Designing a minibinder against a bacterial RidA family protein

The target, a bacterial RidA family protein: MSGIDWPVARLSADLGYPIPDYVPSPNRFLAARKAGNLVFVSSVTPRRSDGSEVSGKILVDVSVDAAKDAAKWCVANSLAALASVVDPTTVVGVVDMLVACNTAQEFGDHSEIADAASLHLEALFGAAGRHTRGAIGCASLVRNVCVVAKIVYEAM

The starting binder, 65 residues long: MKRRKKKLNKFEKLAVTLAFNVLMIKLAEETDPEKREEIKAKLYELIEIIEQDGSDYPNLDFRIN

Co-folded model of the target and the binder:
Amino acid sequence: MSGIDWPVARLSADLGYPIPDYVPSPNRFLAARKAGNLVFVSSVTPRRSDGSEVSGKILVDVSVDAAKDAAKWCVANSLAALASVVDPTTVVGVVDMLVACNTAQEFGDHSEIADAASLHLEALFGAAGRHTRGAIGCASLVRNVCVVAKIVYEAM
Amino acid sequence: MKRRKKKLNKFEKLAVTLAFNVLMIKLAEETDPEKREEIKAKLYELIEIIEQDGSDYPNLDFRIN
């Protein structure tokens, strides 16, 4: 019986989602770039393993709970991109996160959506998952997704 | 019996790193002695996997109390 199988299964269970296979960005930008000890990961969408994305404006098309779930998918997708460009054993923590929400007018609870992602990072990294943060509303997002996350990690 | 060390790929290293951290958090919060021993046993198993991998894991604290 393989000793590694249970840590992989546990990671998926603790995330509530598998870490997806990384799909390279085909466009004019990088999935991630290391600059000194900082690893800048491009903003990620709430793409699920089956290729679907959580789309719509929060409170109009997407419930707050669904948006929180989508923010957690963004964390999983960001981790996949991170693992594809650095040796994961060198990751020391999370530095910064920007969460951009596709919101209805008067929403105002962007921090609640971002908190779902922040708690996920803290659960996965412990104290090293504590980070600086922005949480904003946007008039629109790519393919009308409900949320994106932009995360900067530190790797030694 | 253990004649060959097993190198881990990128996703396996991430899984081990995060599983270790999650279990350390759970151990700090757990008060049931039986559940604490179950968590410790898993942590020691991860340490063995890490040792067989041979990579440096600079962010992990291997002190288990």
């Amino acid at each position: 019986m393989s000793g590694i199988d249970w840590p992989v299964a546990r990671l998926s269970a603790d995330l509530g989602y598998p870490i997806p296979d990384y799909v390279p960005s085909p466009n004019r930008f990088l999935a991630a770039r290391k600059a000194g000890n900082l690893v800048f990961v491009s903003s990620v969408t709430p793409r699920r393993s089956d290729g679907s994305e959580v789309s719509g404006k929060i409170l109009v098309d997407v419930s707050v709970d669904a948006a929180k779930d989508a923010a957690k998918w963004c964390v999983a997708n960001s981790l996949a991109a991170l693992a594809s460009v650095v040796d994961p054993t060198t990751v020391v923590g999370v530095v910064d996160m920007l969460v951009a929400c596709n919101t209805a007018q008067e929403f105002g609870d962007h921090s609640e959506i971002a908190d779902a992602a922040s708690l996920h990072l803290e659960a996965l990294f412990g104290a090293a998952g504590r980070h600086t943060r922005g949480a904003i509303g946007c008039a629109s997002l790519v393919r009308n997704v409900c949320v994106v996350a932009k995360i900067v990690y530190e790797a030694m | 019996m253990k004649r060959r060390k097993k190198k881990l790929n990128k996703f396996e290293k991430l899984a081990v790193t995060l599983a270790f951290n999650v279990l350390m958090i759970k151990l700090a919060e757990e008060t049931d002695p039986e559940k604490r021993e179950e968590i410790k046993a898993k942590l020691y198993e991860l340490i063995e996997i890490i040792e067989q991998d041979g990579s440096d894991y600079p962010n992990l604290d291997f002190r288990i109390n």

The binder's first helix lies across a mostly nonpolar patch of the target that includes Val8, Leu11, Ile19, Leu79, Ala83, Pro88 and Leu124. Its second helix meets the target's N-terminal stretch around Trp6, and its tail reaches the target's Thr89 and Val92. Every structure and binding outcome here is computed, not measured. Each variant carries swaps in the binder and is compared with the working design, the best so far, which is initially the starting sequence.

1. If K10I/I49Y were made, would predicted binding suffer? Yes, it would. Binder Lys10 rests against the target's Ala83 and Pro88 and hydrogen bonds to the Ser84 backbone, while binder Ile49 covers the target's Gly3 and Ile4. The variant cannot be placed reliably. An isoleucine side chain cannot make that hydrogen bond, and tyrosine may be too bulky, but either swap could be responsible.

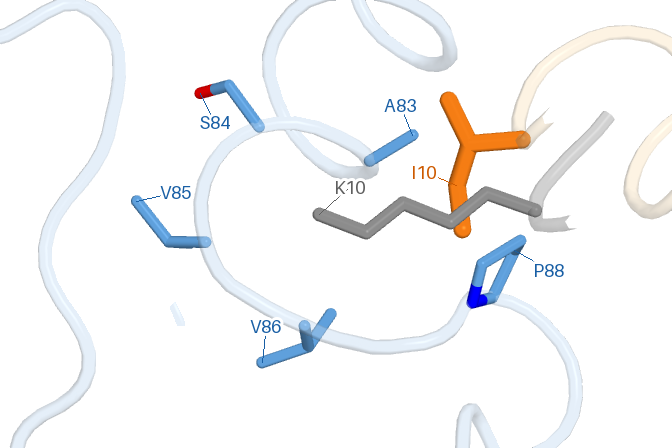
K10I near the target's Ala83, Ser84 and Pro88, with the old side chain gray, the new one orange and target residues blue. Each close-up shows one of several predicted models, with close polar atoms joined by dashes; the text goes by what most predictions agree on, which may be fewer bonds.

2. How does L18K/E45L fare against the working design? It is predicted to fare worse. Binder Leu18 nestles among the target's Leu11, Leu124 and Phe125, and binder Glu45 hydrogen bonds to the target's Trp6. No dependable pose emerges, plausibly because lysine brings a charge into a greasy pocket while leucine gives up the hydrogen bond.

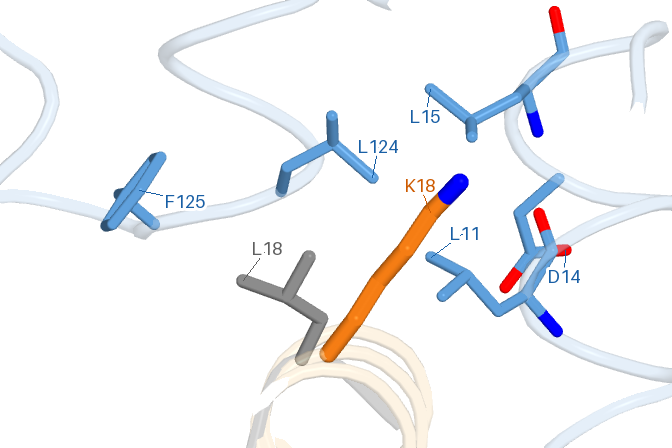
L18K overlaid on the working design's pose, near the target's Leu11, Leu124 and Phe125.

3. Would K10E/K13M/N21I/I49F be a gain or a loss for binding? A predicted loss. Binder Lys13 leans on the target's Thr89, and binder Asn21 only grazes its Leu124. As in the first variant, the binder's Lys10 and Ile49 are replaced and its placement becomes uncertain. One of those residues may matter, though no swap is isolated.

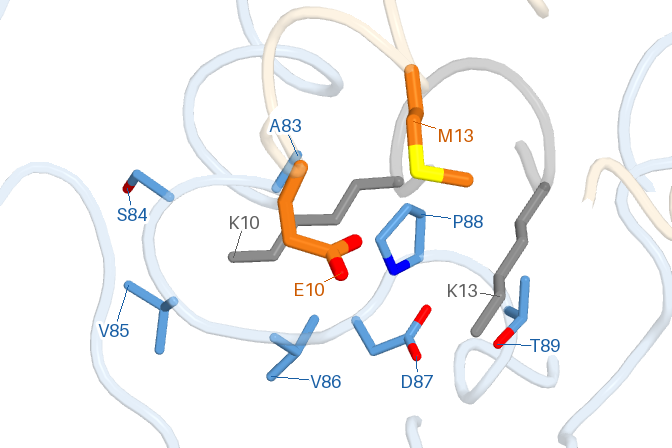
K10E and K13M beside the target's Ala83, Ser84, Pro88 and Thr89.

4. Would binding suffer with V16A/L23E? Yes, it is expected to. Binder Val16 touches the target's Pro7, and binder Leu23 its Trp6. Alanine offers less nonpolar surface and glutamate adds a charge, which may explain why the variant finds no settled position.

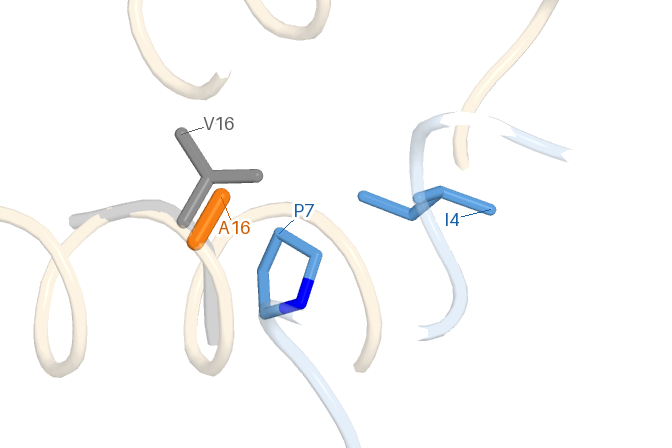
V16A overlaid on the working design's pose, near the target's Ile4 and Pro7.

5. How does E12W/V16K/E45Y/N59M compare? It does worse in the prediction. Binder Glu12 lies against the target's Ile4, and binder Asn59 hydrogen bonds to the backbone of its Val91. Methionine cannot keep that bond, and the other swaps put bulk or charge beside the target's Ile4, Trp6 and Pro7. With the pose unresolved, these remain only possible causes.

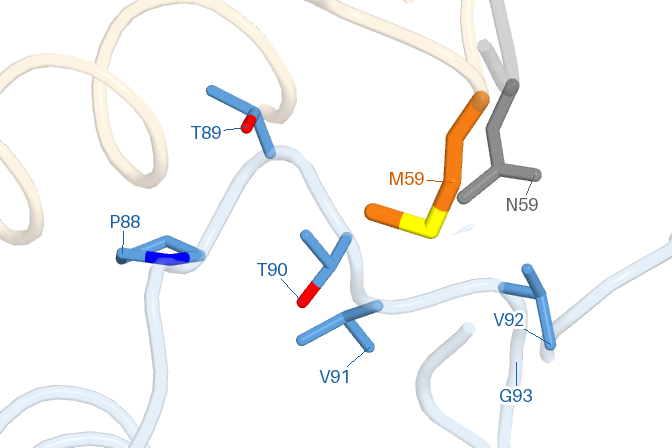
N59M overlaid on the working design's pose, near the target's Val91 and Val92.

6. Is L18G/N59A a gain or a loss? A computed loss, with no trustworthy pose. Glycine removes the side chain that fills the target's Leu11, Leu124 and Phe125 pocket, and it tends to loosen helices. Alanine lacks the amide that reaches the target's Val91. Either could contribute.

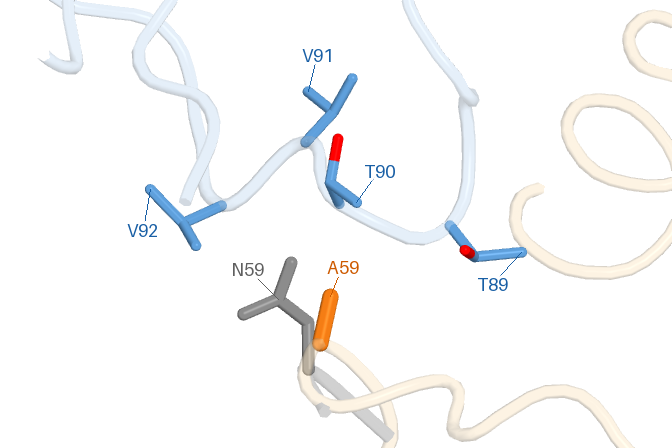
N59A overlaid on the working design's pose, near the target's Thr89, Val91 and Val92.

7. If L18F/N59Q were made, would binding suffer? Yes, the prediction is for weaker binding. Both swaps keep the general chemistry, nonpolar at binder position 18 and an amide at 59, but both add size. The binding mode becomes unclear, which suggests that shape or reach matters at one or both positions.

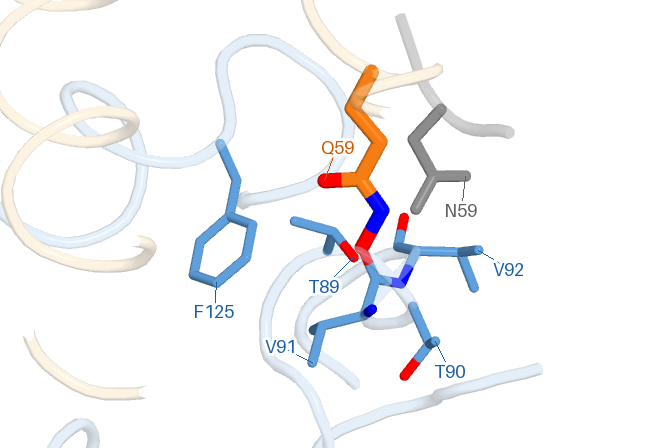
N59Q near the target's Thr89, Val91 and Val92.

8. How does L18F/V22Q/E45M/Y57S fare? Worse, as modelled, and without a clear pose. Binder Val22 only brushes the target's Arg10, Ala123 and Leu124, while binder Tyr57 rests on its Thr89. Serine removes that ring, and methionine likely forfeits the hydrogen bond to the target's Trp6. Phenylalanine at binder position 18 is again a suspect.

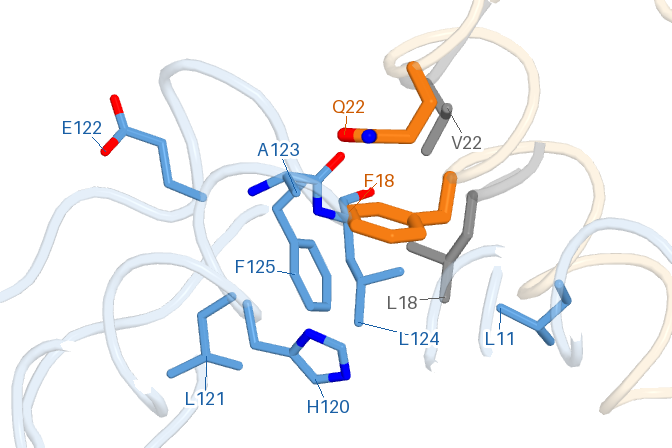
L18F and V22Q overlaid on the working design's pose, near the target's Leu11, Ala123, Leu124 and Phe125.

9. Would L18W/I25Q/E45M/I49S be a gain or a loss? An expected loss, with the binder's position in doubt. Binder Ile25 only skims the target around Ala123, but serine at 49 offers little to cover the target's Ile4. Charged, tiny and aromatic replacements for binder Leu18 have all appeared in poorer variants. The pocket may prefer leucine's shape, although other swaps accompany each.

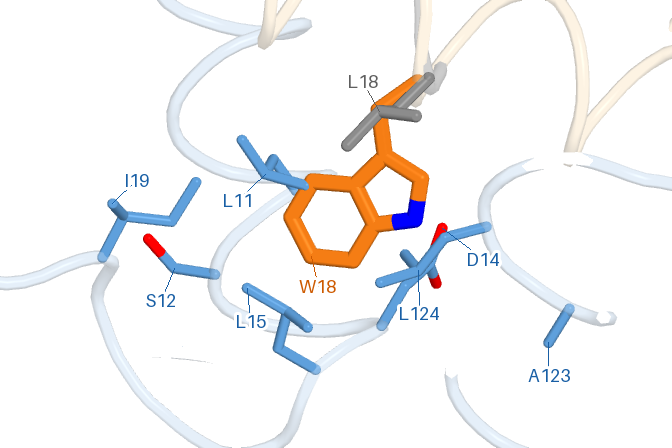
L18W overlaid on the working design's pose, near the target's Leu11, Leu15 and Leu124.

10. If A15Q/T17I were made, would binding suffer? No, predicted binding improves greatly, and this becomes the working design. Binder Ala15 sits against the target's Val8 and Leu11, whereas glutamine keeps Val8 and hydrogen bonds to Trp6. Binder Thr17 has no lasting contact, whereas isoleucine packs against the target's Pro88 and Thr89, probably helped by its larger nonpolar surface. The pose shifts: the binder's Leu8 and Glu12 move from the target's Ile4 to Trp6, and binder Lys10 trades its bond to the target's Ser84 for contact with Asp87. Neither swap can take sole credit.

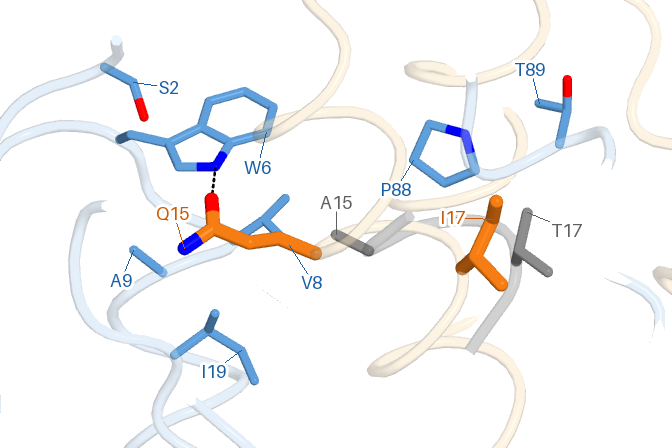
A15Q and T17I with the target's Trp6, Val8, Pro88 and Thr89.

11. How does I25R/E37K fare against the working design? About equally in the prediction, so it is not kept. Binder Ile25, now resting on the target's Ala123, gives way to an arginine that lies against its Tyr17. Binder position 37 makes no steady contact either way. Binder Gln15 loses its hydrogen bond and binder Ile17 leaves the target's Thr89, so any benefit may be offset.

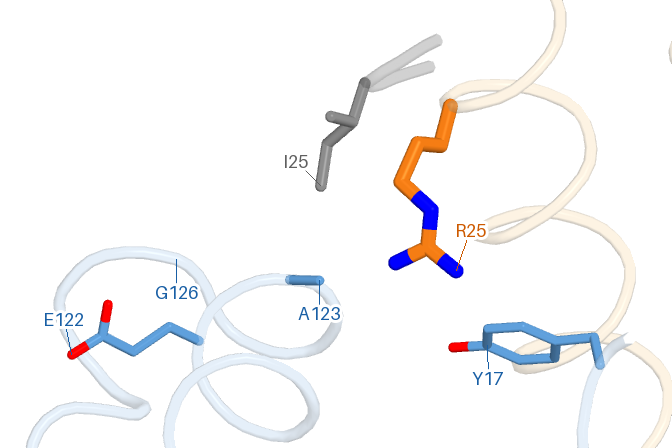
I25R with the target's Tyr17, Ala123 and Gly126.

12. Would F11V/E12R/Q15V/I25R be a gain or a loss? A predicted gain, and the variant becomes the working design. Binder Phe11 touches the target's Met1, Pro20, Asp21 and Ala80, while valine keeps only Asp21. Arginine at binder position 12 leaves the target's Trp6, forms a salt bridge with Asp21, hydrogen bonds to the Gly3 backbone and packs against Ile4 and Val8. Binder Val15 gives up glutamine's hydrogen bond for a largely nonpolar seat among the target's Leu11, Ser12 and Ile19. Binder Arg25 now bonds to the backbone of the target's Ala123 and Leu124, at a helix end where positive charge is generally welcome. The pose shifts again, bringing binder Leu18 against the target's Leu15 and Phe125. Since I25R brings no clear gain in the previous variant, any value it has probably depends on this setting.

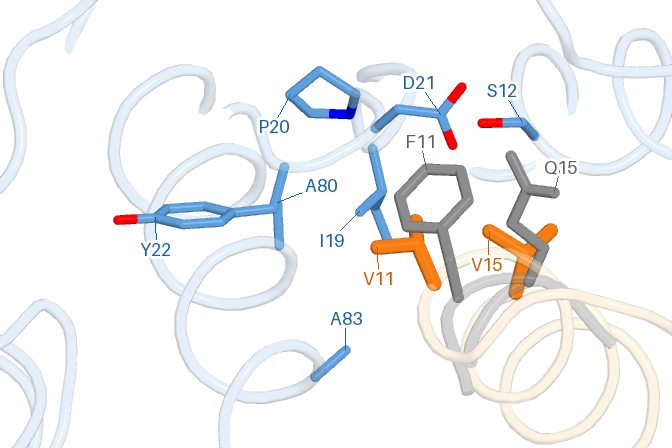
F11V and Q15V with the target's Ser12, Ile19, Asp21 and Ala80.

13. If K42I/E45K were made, would binding suffer? Yes, it is predicted to weaken. In the working design, binder Lys42 forms a salt bridge with the target's Asp14, and binder Glu45 with its Arg10. Both bridges vanish: the new isoleucine merely grazes the target's Leu11, and the new lysine lies against its Trp6. Lost charge pairing is the likely cause.

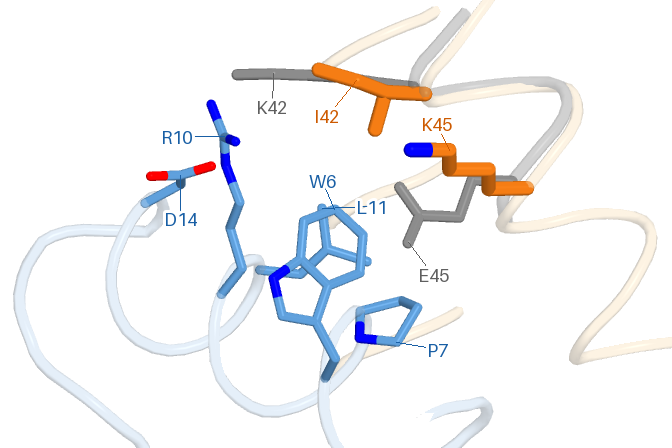
K42I and E45K with the target's Trp6, Arg10, Leu11 and Asp14.

14. How does K10G/K13L/E45R/N59A fare? Far worse, by prediction, with no credible pose. The binder's Lys10 and Lys13 both lean on the target's Pro88, while binder Asn59 now hardly reaches its Thr89. Glycine strips away packing, and arginine at binder position 45 would face the like charge of the target's Arg10. These effects may add up.

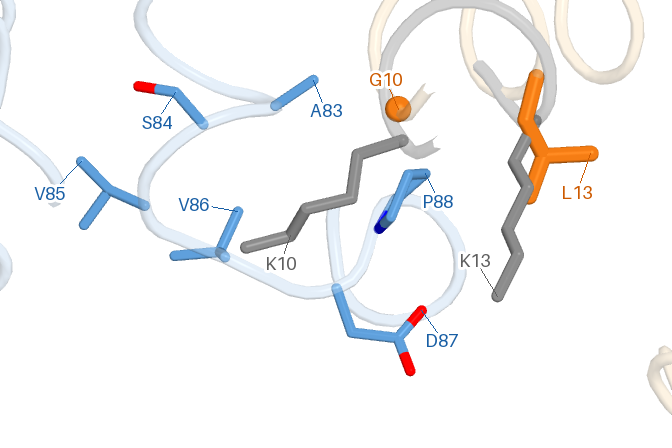
K10G and K13L beside the target's Ala83, Asp87 and Pro88.

15. Is K10E/L14D/V22I/I49R a gain or a loss? A large predicted loss. Binder Leu14 sits among the target's Leu79, Ala83 and Pro88, binder Val22 on its Leu124, and binder Ile49 on its Pro7 and Val8. The variant cannot be positioned with confidence. V22I is a mild change, but the charges at binder positions 14 and 49 would meet nonpolar surfaces, probably at a high cost.

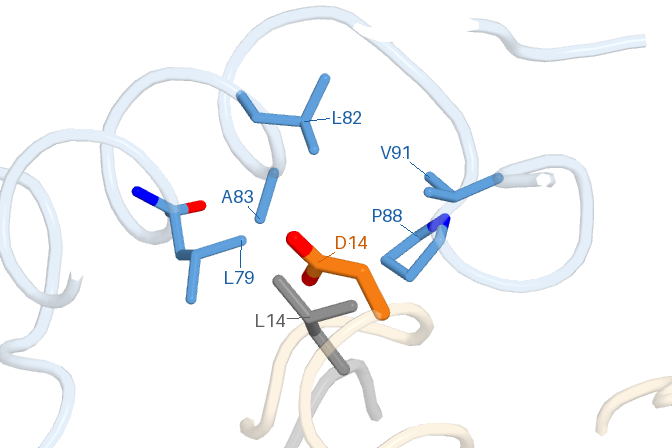
L14D overlaid on the working design's pose, near the target's Leu79, Ala83 and Pro88.

16. If R12N/I17Q/R25W/L46Y were made, would binding suffer? Yes, severely, according to the prediction, and no firm pose remains. Asparagine cannot form a salt bridge with the target's Asp21, glutamine puts a polar group by its Pro88, and tryptophan is unlikely to reproduce arginine's backbone bonds. Tyrosine may crowd the target's Leu11, where binder Leu46 rests. The individual costs cannot be separated.

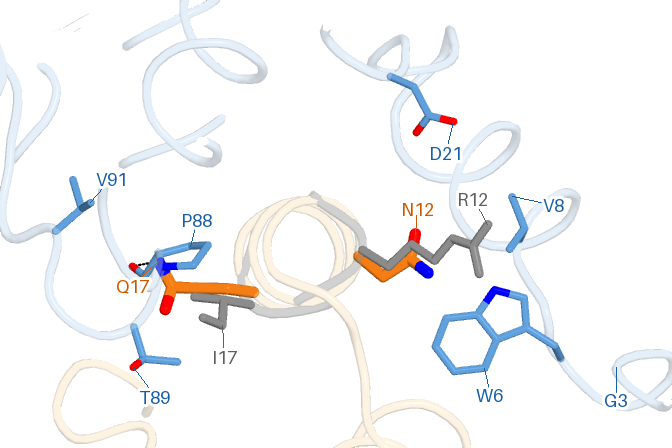
R12N and I17Q with the target's Gly3, Asp21, Pro88 and Thr89.

The best design overall is variant 12, which differs from the start by F11V/E12R/A15V/T17I/I25R. It is predicted to bind far better than the start, with a confidently modelled interface.

Its sequence: MKRRKKKLNKVRKLVVILAFNVLMRKLAEETDPEKREEIKAKLYELIEIIEQDGSDYPNLDFRIN

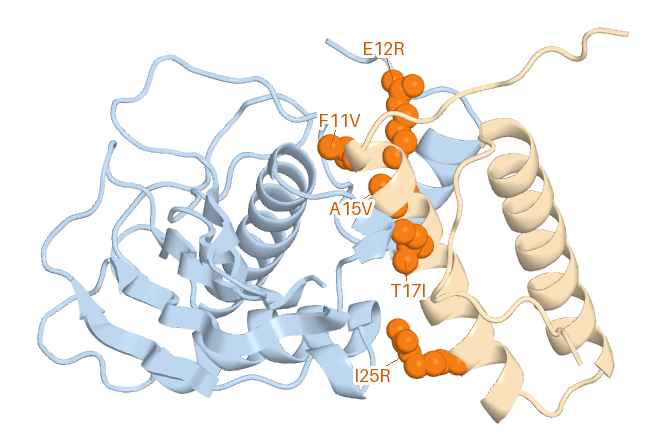
The final complex, with the target pale blue, the binder pale orange and side chains that differ from the start as orange spheres.

For this target, the predictions favor an aliphatic core on the binder's first helix. Binder Leu14 and Ile17 cover the area around the target's Pro88, binder Val15 meets its Leu11 and Ile19, and binder Leu18 fits against its Leu15, Leu124 and Phe125. On the second helix, binder Leu46 and Ile49 extend this surface over the target's Leu11, Pro7 and Val8.

Around that core, the predictions favor long, charged side chains with suitable partners: binder Arg12 for the target's Asp21, binder Lys42 for its Asp14, binder Glu45 for its Arg10, and binder Arg25 for its backbone at Ala123 and Leu124. Binder Lys10 adds packing against the target's Ala83 and Pro88. They argue against charges in the core, glycine at contact positions, aromatic rings at binder positions 18 and 49, and breaking the salt bridges. Because every variant combines swaps, each single-position preference remains an inference.